# Mutating a minibinder against a peptidase M17 N-terminal domain

The starting design was a 73-residue minibinder that lay along a strand of its target, the peptidase M17 leucyl aminopeptidase N-terminal domain-containing protein from Desulfuromonadales. Every structure and binding effect described here was computed rather than measured.

Target: MSQVRLLDLPADRMDGEVVAALFFQDERPLQGPAALLDWRLGDPLTRALVGGGSRGRAGEHLLVGNNGKLNSDWALFVGGGSWHGLGPETYRSLVDHVLQVCRNAGFRRIALCLAPLAGMRPADLEAMVNQSLQQLDFPGCECLLSLETI

Starting binder: DRDIEIEIDFEFEAEDPDEALRKALQLVRLPKELFEELKEEADDDEDDDIELILEFDEDPDGRVRIRITIRIR

Folding the sequences together gives this model.
């Protein structure tokens, strides 16, 4: 049985096999959990963005090994496309996608750092993540959910 | 001149990009013990850093690019 628990810690303090955060095409400079993780890891995502190897497009991923400064073993950066174009269905699809990546990678203890859409309550997001885990048939997943933004 | 960078690039077409990513992540996981061993040899009292980075990009046409970077400074 999979479990989702809200634990609103800074991204670098989240405990898991992986801590995941989204980055977007129209967020320059990086902000939120992705920026914090990137800064702690020595700017690997910033280097990819500046070098043109990544733009924040959907389908882009960066997985970076912990350098000792995170509580998680890995940091996963997932491209979310346009933040300003993000609607409820697209947001749900991004959540599904992040969890599918983690499942495919064999991660079972996952920290998700998500910025809720306007009007979305923490319980709504928790329910959305739980529904995604059930839909993906992701048994035994422990998911810690952080809503720390900014 | 003591900086070492190993970069391995894969490019292929996949009908199932999630399967391609899963395989790439397995490749990164297999050298995990080596990665930790390299971190210990780098002497944590200095500015040496070891990075392991996997970049994965799938375009809408189903083309998948994977880059694995191991950097030792």
């Amino acid at each position: 049985m999979s479990q989702v628990r809200l634990l609103d810690l800074p991204a670098d303090r989240m405990d898991g096999e992986v801590v995941a955060a989204l980055f977007f095409q129209d967020e320059r400079p990086l902000q939120g959990p992705a920026a914090l993780l990137d800064w702690r890891l020595g700017d690997p995502l910033t280097r990819a963005l500046v070098g043109g190897g990544s733009r924040g497009r959907a389908g882009e991923h960066l997985l970076v090994g912990n350098n000792g400064k995170l509580n998680s073993d890995w940091a996963l950066f997932v491209g979310g496309g346009s933040w300003h174009g993000l609607g409820p269905e697209t947001y749900r699809s991004l959540v599904d996608h992040v969890l599918q990546v983690c499942r495919n990678a064999g991660f079972r203890r996952i920290a998700l750092c998500l910025a809720p859409l306007a009007g979305m309550r923490p319980a709504d997001l928790e329910a959305m993540v739980n529904q995604s885990l059930q839909q993906l048939d992701f048994p035994g997943c422990e998911c810690l959910l952080s809503l720390e933004t900014i | 001149d003591r900086d070492i960078e190993i970069e391995i690039d894969f490019e292929f077409e996949a009908e199932d990009p999630d399967e391609a990513l899963r395989k790439a992540l397995q490749l990164v996981r297999l050298p995990k013990e080596l990665f930790e061993e390299l971190k210990e040899e780098a002497d944590d009292d200095e500015d040496d850093d070891i990075e392991l980075i996997l970049e994965f990009d799938e375009d809408p046409d189903g083309r998948v690019r994977i880059r694995i970077t191991i950097r030792i400074r």

The binder's second strand ran antiparallel to the target's, with L52, L54, F56 and E58 making backbone hydrogen bonds to target G65, L63, H61 and G59, respectively. The binder's helix touched the target through R29 and K39. Each variant was compared with the parent sequence, the best design up to that point.

## L54K

The L54K variant was predicted to leave the binder far less able to bind. Binder L54 had rested on target L63, and with lysine there no reliable pose emerged. A charge probably suited this hydrophobic spot poorly.

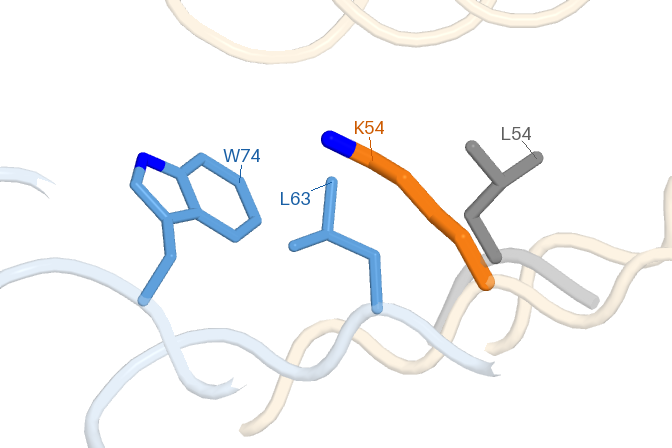
L54K near target L63 and W74, with the old side chain gray, the new one orange and target residues blue. In every panel, a dashed line is a polar contact in that particular model; a bond that most other predictions lack is treated as absent in the text.

## R29S, F56Y and D57L

With R29S, F56Y and D57L, the complex was expected to be less stable. R29 had touched target A105 and G106, while F56 and D57 lay against target H61 and E60. The variant's placement was uncertain, and no single mutation could be blamed.

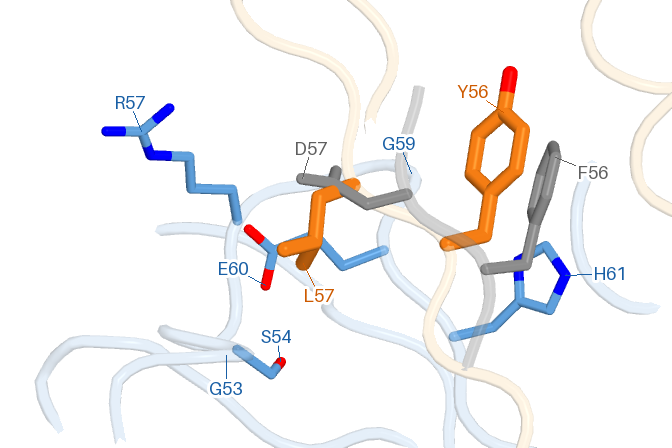
F56Y and D57L near target E60 and H61.

## L54E and F56N

Our calculations indicated that L54E with F56N strongly disfavored complex formation. Hydrophobic side chains facing target L63 and H61 became polar, and no dependable pose remained. Either could have cost the strand its nonpolar support.

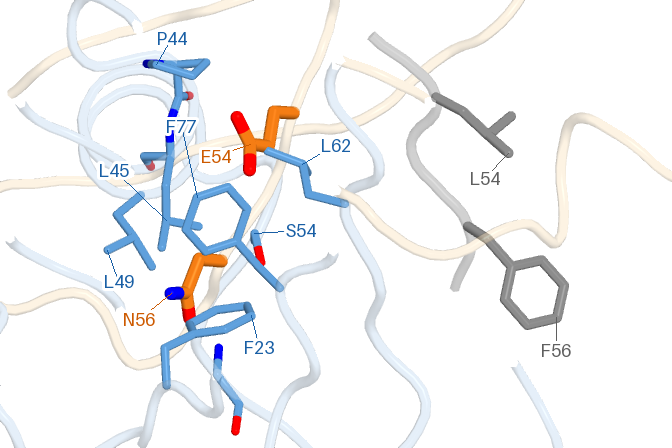
L54E and F56N, overlaid on the parent's pose, near target P44, L62 and F77.

## R29I, E51Y and L52S

The R29I, E51Y and L52S variant was predicted to bind much more weakly and could not be placed reliably. Tyrosine could not keep E51's salt bridge to target R47, and serine offered little to replace L52 against target W74. R29's contacts changed hands to isoleucine too, so the cause stayed unresolved.

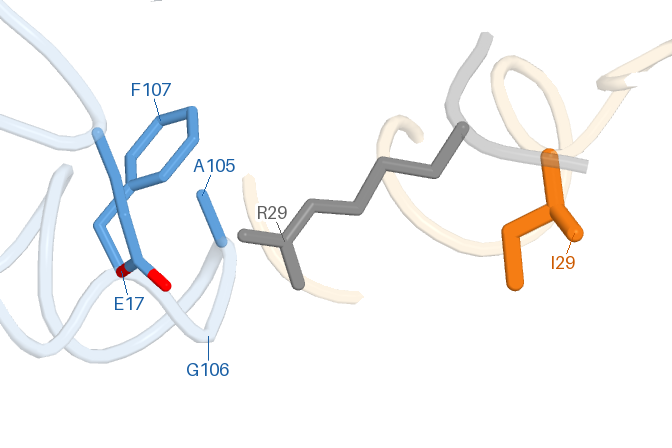
R29I, overlaid on the parent's pose, near target A105, G106 and F107.

## L52T

L52T alone was expected to make the complex far less stable, with no trustworthy pose. Leucine had paired with target G65 and leaned on target W74. Threonine suits strands, but, like serine, it was probably too short and polar for that aromatic neighbor.

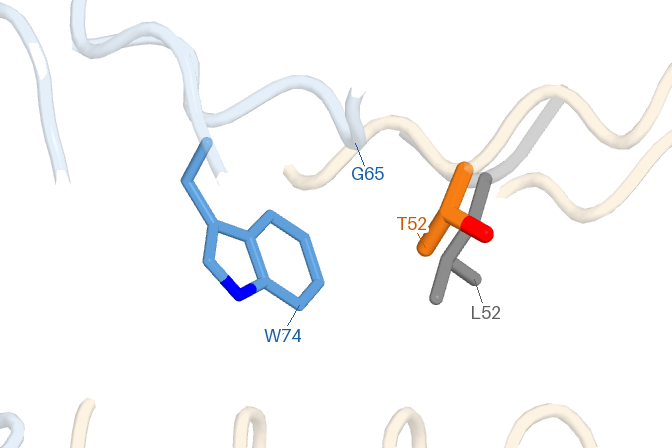
L52T beside target G65 and W74.

## D18M, R29K and L54D

In our calculations, D18M, R29K and L54D together weighed heavily against binding, leaving the pose unresolved. D18 had made no steady contact, and R29K kept its charge. The likeliest culprit was L54D, another charge facing target L63.

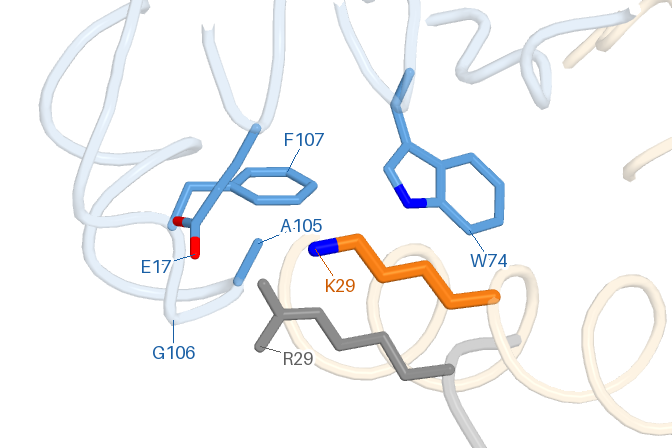
R29K, overlaid on the parent's pose, near target A105, G106 and F107.

## R22G, D57N and R71Q

The R22G, D57N and R71Q variant was predicted to bind about as well as the parent sequence. Position 22 still only grazed target N104. The other mutations removed like charges near target E60 and R47, with N57 keeping its contact and Q71 making no steady one. That apparent relief brought no net gain.

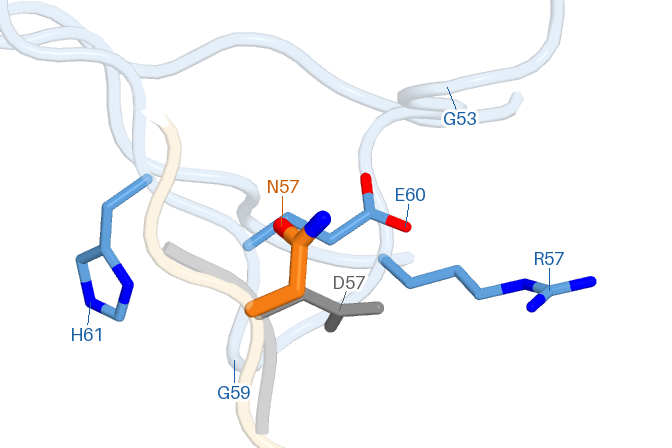
D57N near target G59, E60 and H61.

## D57S

With D57S, the modelled complex became more stable. Serine still touched target E60 without opposing its charge, and binder D49 gained a hydrogen bond to target N67. Less repulsion may have helped, although earlier neutral replacements, made alongside other mutations, had brought no gain. D57S entered the parent sequence.

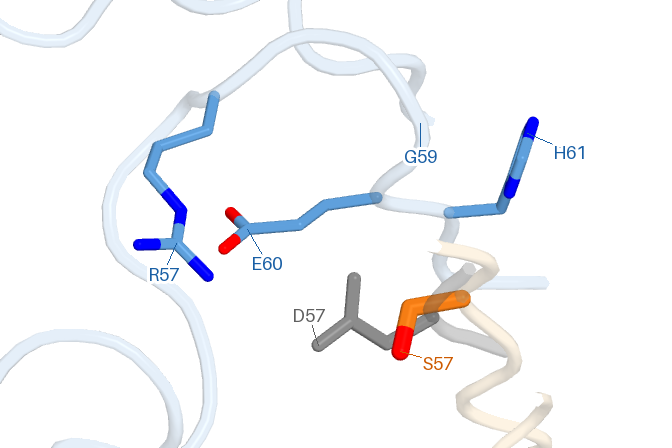
D57S near target G59, E60 and H61.

## F56V and E58R

Our calculations indicated that F56V with E58R greatly hindered complex formation, and no credible pose was found. F56 had reached target H61 and V101, a span valine probably could not cover. The charge reversal beside target G59 may also have contributed.

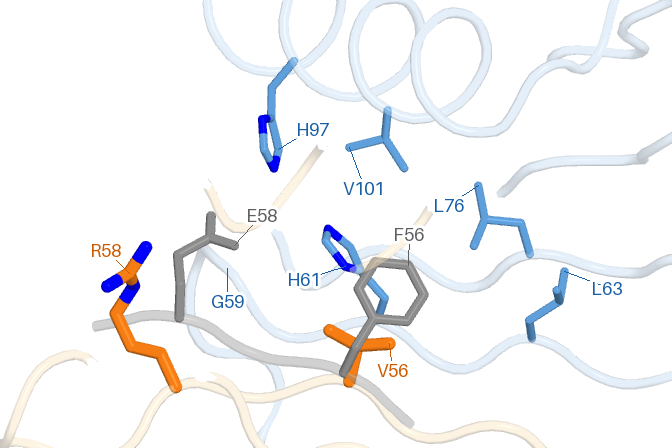
F56V and E58R near target G59, H61 and V101.

## L54R and E58K

The L54R and E58K variant was predicted to be a far poorer binder, and its position was uncertain. E58 had paired with target G59 through its backbone. The effect of E58K was not isolated, but arginine fit the pattern of charges faring badly opposite target L63.

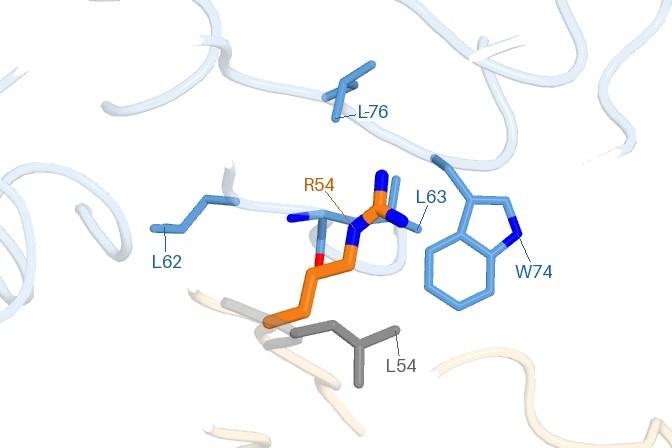
L54R, overlaid on the parent's pose, near target L63, W74 and L76.

## R22E and F35L

R22E with F35L was expected to destabilize the complex. Position 22 stayed marginal, while L35 lost phenylalanine's contacts with target G65 and W74. Binder V28 now reached W74, but K32, K39 and D49 lost contacts with target F107, N66 and N67, respectively. The ring may have helped seat the helix.

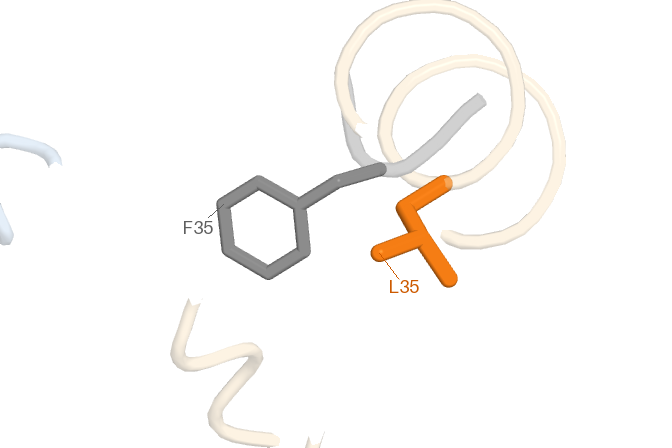
F35L, with the parent binder overlaid on the variant's pose.

## K32M, F56W and E58V

Our calculations indicated that K32M, F56W and E58V together favored complex formation. M32 kept lysine's contacts with target W74 and F107 and added L63. W56 also reached L63 and gained a hydrogen bond to target H61, while V58 preserved the backbone pairing with G59.

Fuller coverage of the hydrophobic patch was a plausible reason, though the credit could not be divided. All three were carried forward.

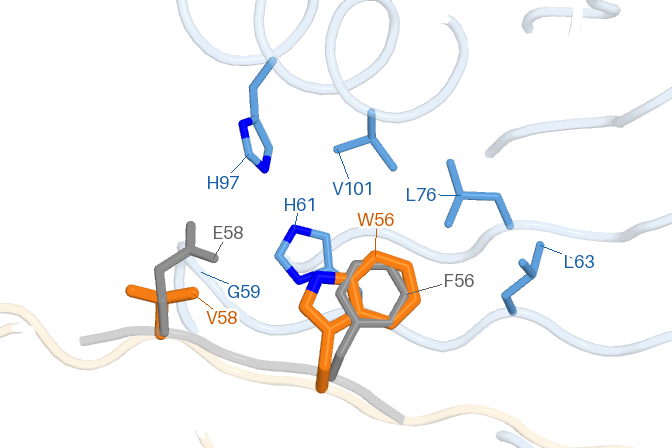
F56W and E58V near target G59, H61, L63 and V101.

## I53V and L54I

The I53V and L54I variant was predicted to bind better. V53 touched target L62 and V64 rather than P44 and L62. I54 kept leucine's hold on target L63, although binder W56 lost its contact there.

These shifts did not explain the gain, but position 54 stayed hydrophobic, and beta-branched residues generally favor strands. Both mutations joined the parent sequence.

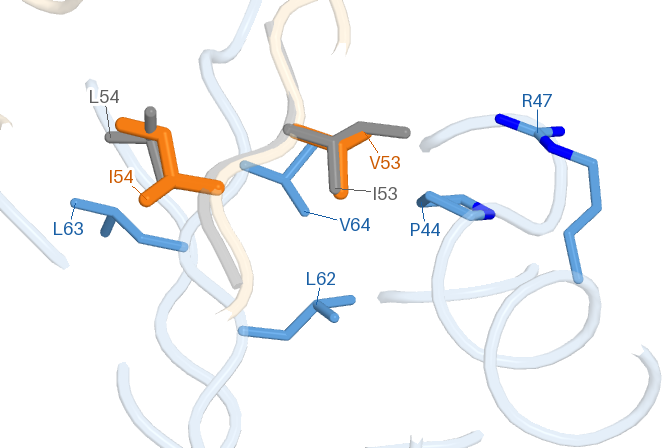
I53V and L54I near target P44, L62, L63 and V64.

## Q26E, D43A and V64A

With binder mutations Q26E, D43A and V64A, computed stability was about the same. None of these positions steadily touched the target before or after, which probably explained the tolerance. Binder W56 regained target L63 without evident benefit.

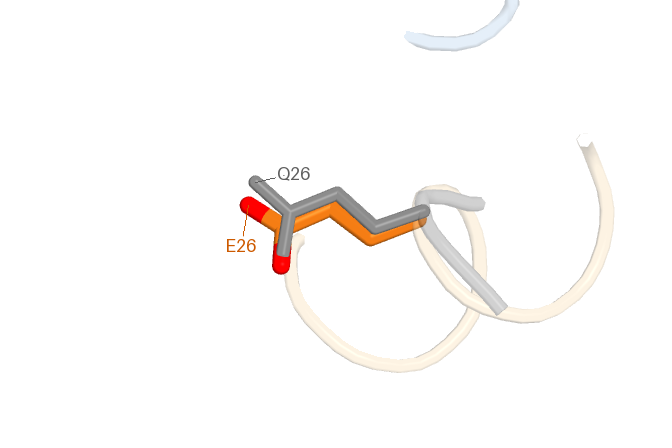
Q26E, with no target residue close enough to draw.

## L25Y, M32F and K39M

In our calculations, L25Y, M32F and K39M strongly disfavored binding. Y25 kept target A105 but lost V101 and N104, F32 lost target F107, and M39 lacked lysine's hydrogen bond to the target N66 backbone. Binder L21 also left target Q100. The bulkier rings may have unseated the helix, though no mutation was tested alone.

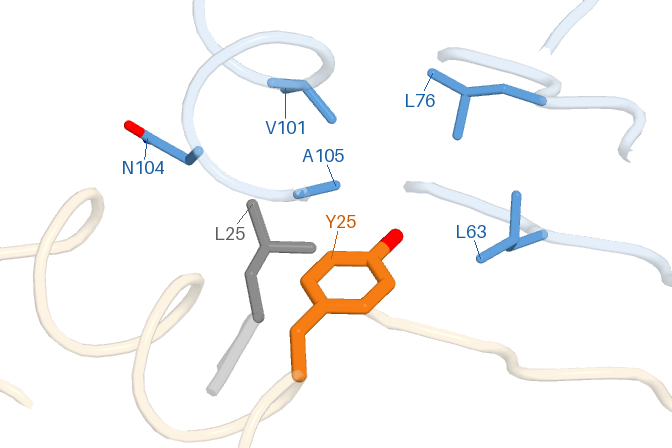
L25Y near target V101, N104 and A105.

## L25S

The L25S variant was predicted to bind about as well as the parent sequence. Serine kept target N104 but gave up V101 and A105, and some contacts with the target's N66–K69 loop disappeared. Binder Q26, R29 and W56 picked up target N104, A105 and L63, respectively, perhaps compensating.

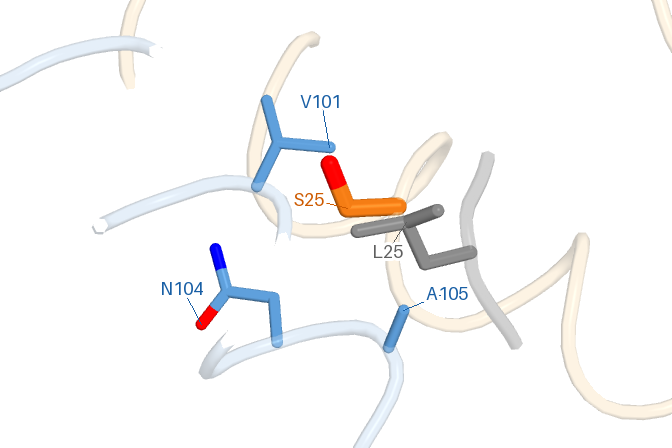
L25S near target V101, N104 and A105.

## L25S and E55L

With L25S and E55L, the complex was expected to be about as stable as before. S25 touched target V101 and N104, and binder Q26, R29 and W56 made the same new contacts. L55 kept glutamate's contact with target L62 and added G53, suggesting that this position did not need a charge.

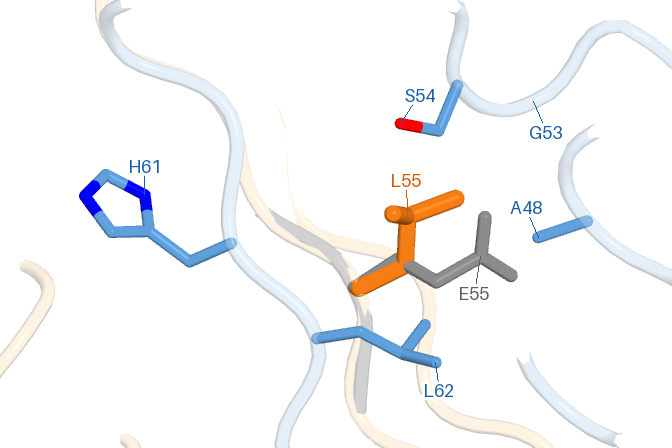
E55L near target G53 and L62.

## What the predictions favor

The best design came from the I53V and L54I variant and also carried K32M, F56W, D57S and E58V. It was predicted to bind far better than the starting design, with a confidently modelled interface.

Final binder: DRDIEIEIDFEFEAEDPDEALRKALQLVRLPMELFEELKEEADDDEDDDIELVIEWSVDPDGRVRIRITIRIR

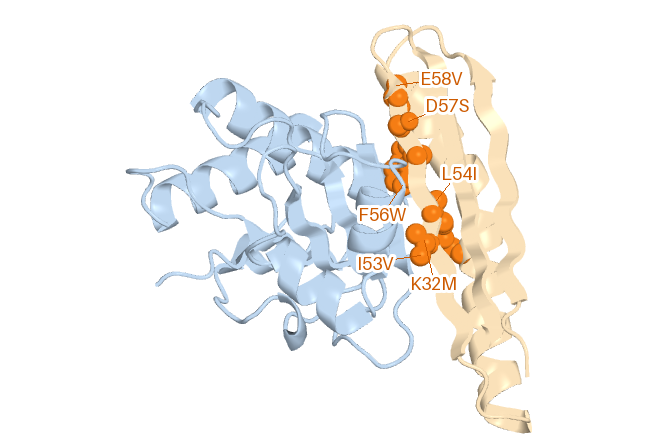
The final complex, with the target pale blue, the binder pale orange and side chains that differ from the start as orange spheres.

The predictions favor a binder strand paired with target G59 through G65 and backed by hydrophobic side chains. That means leucine at binder position 52 against target W74, isoleucine or leucine at 54 against L63, and a large aromatic such as tryptophan at 56 against H61 and V101. Valine fits at 53 and 58, and serine is preferred to aspartate at 57, beside target E60.

On the helix, the favored design places M32 and F35 around target W74 and keeps K39's hydrogen bond to target N66. Binder D49 and E51 add salt bridges to target K69 and R47, while positions 25 and 55 allow some latitude.

The clearest things to avoid are a charge at 54 and a small polar residue at 52. Shrinking 35 or 56, or putting rings at 25 and 32, also looks risky, although those changes were only seen in combination.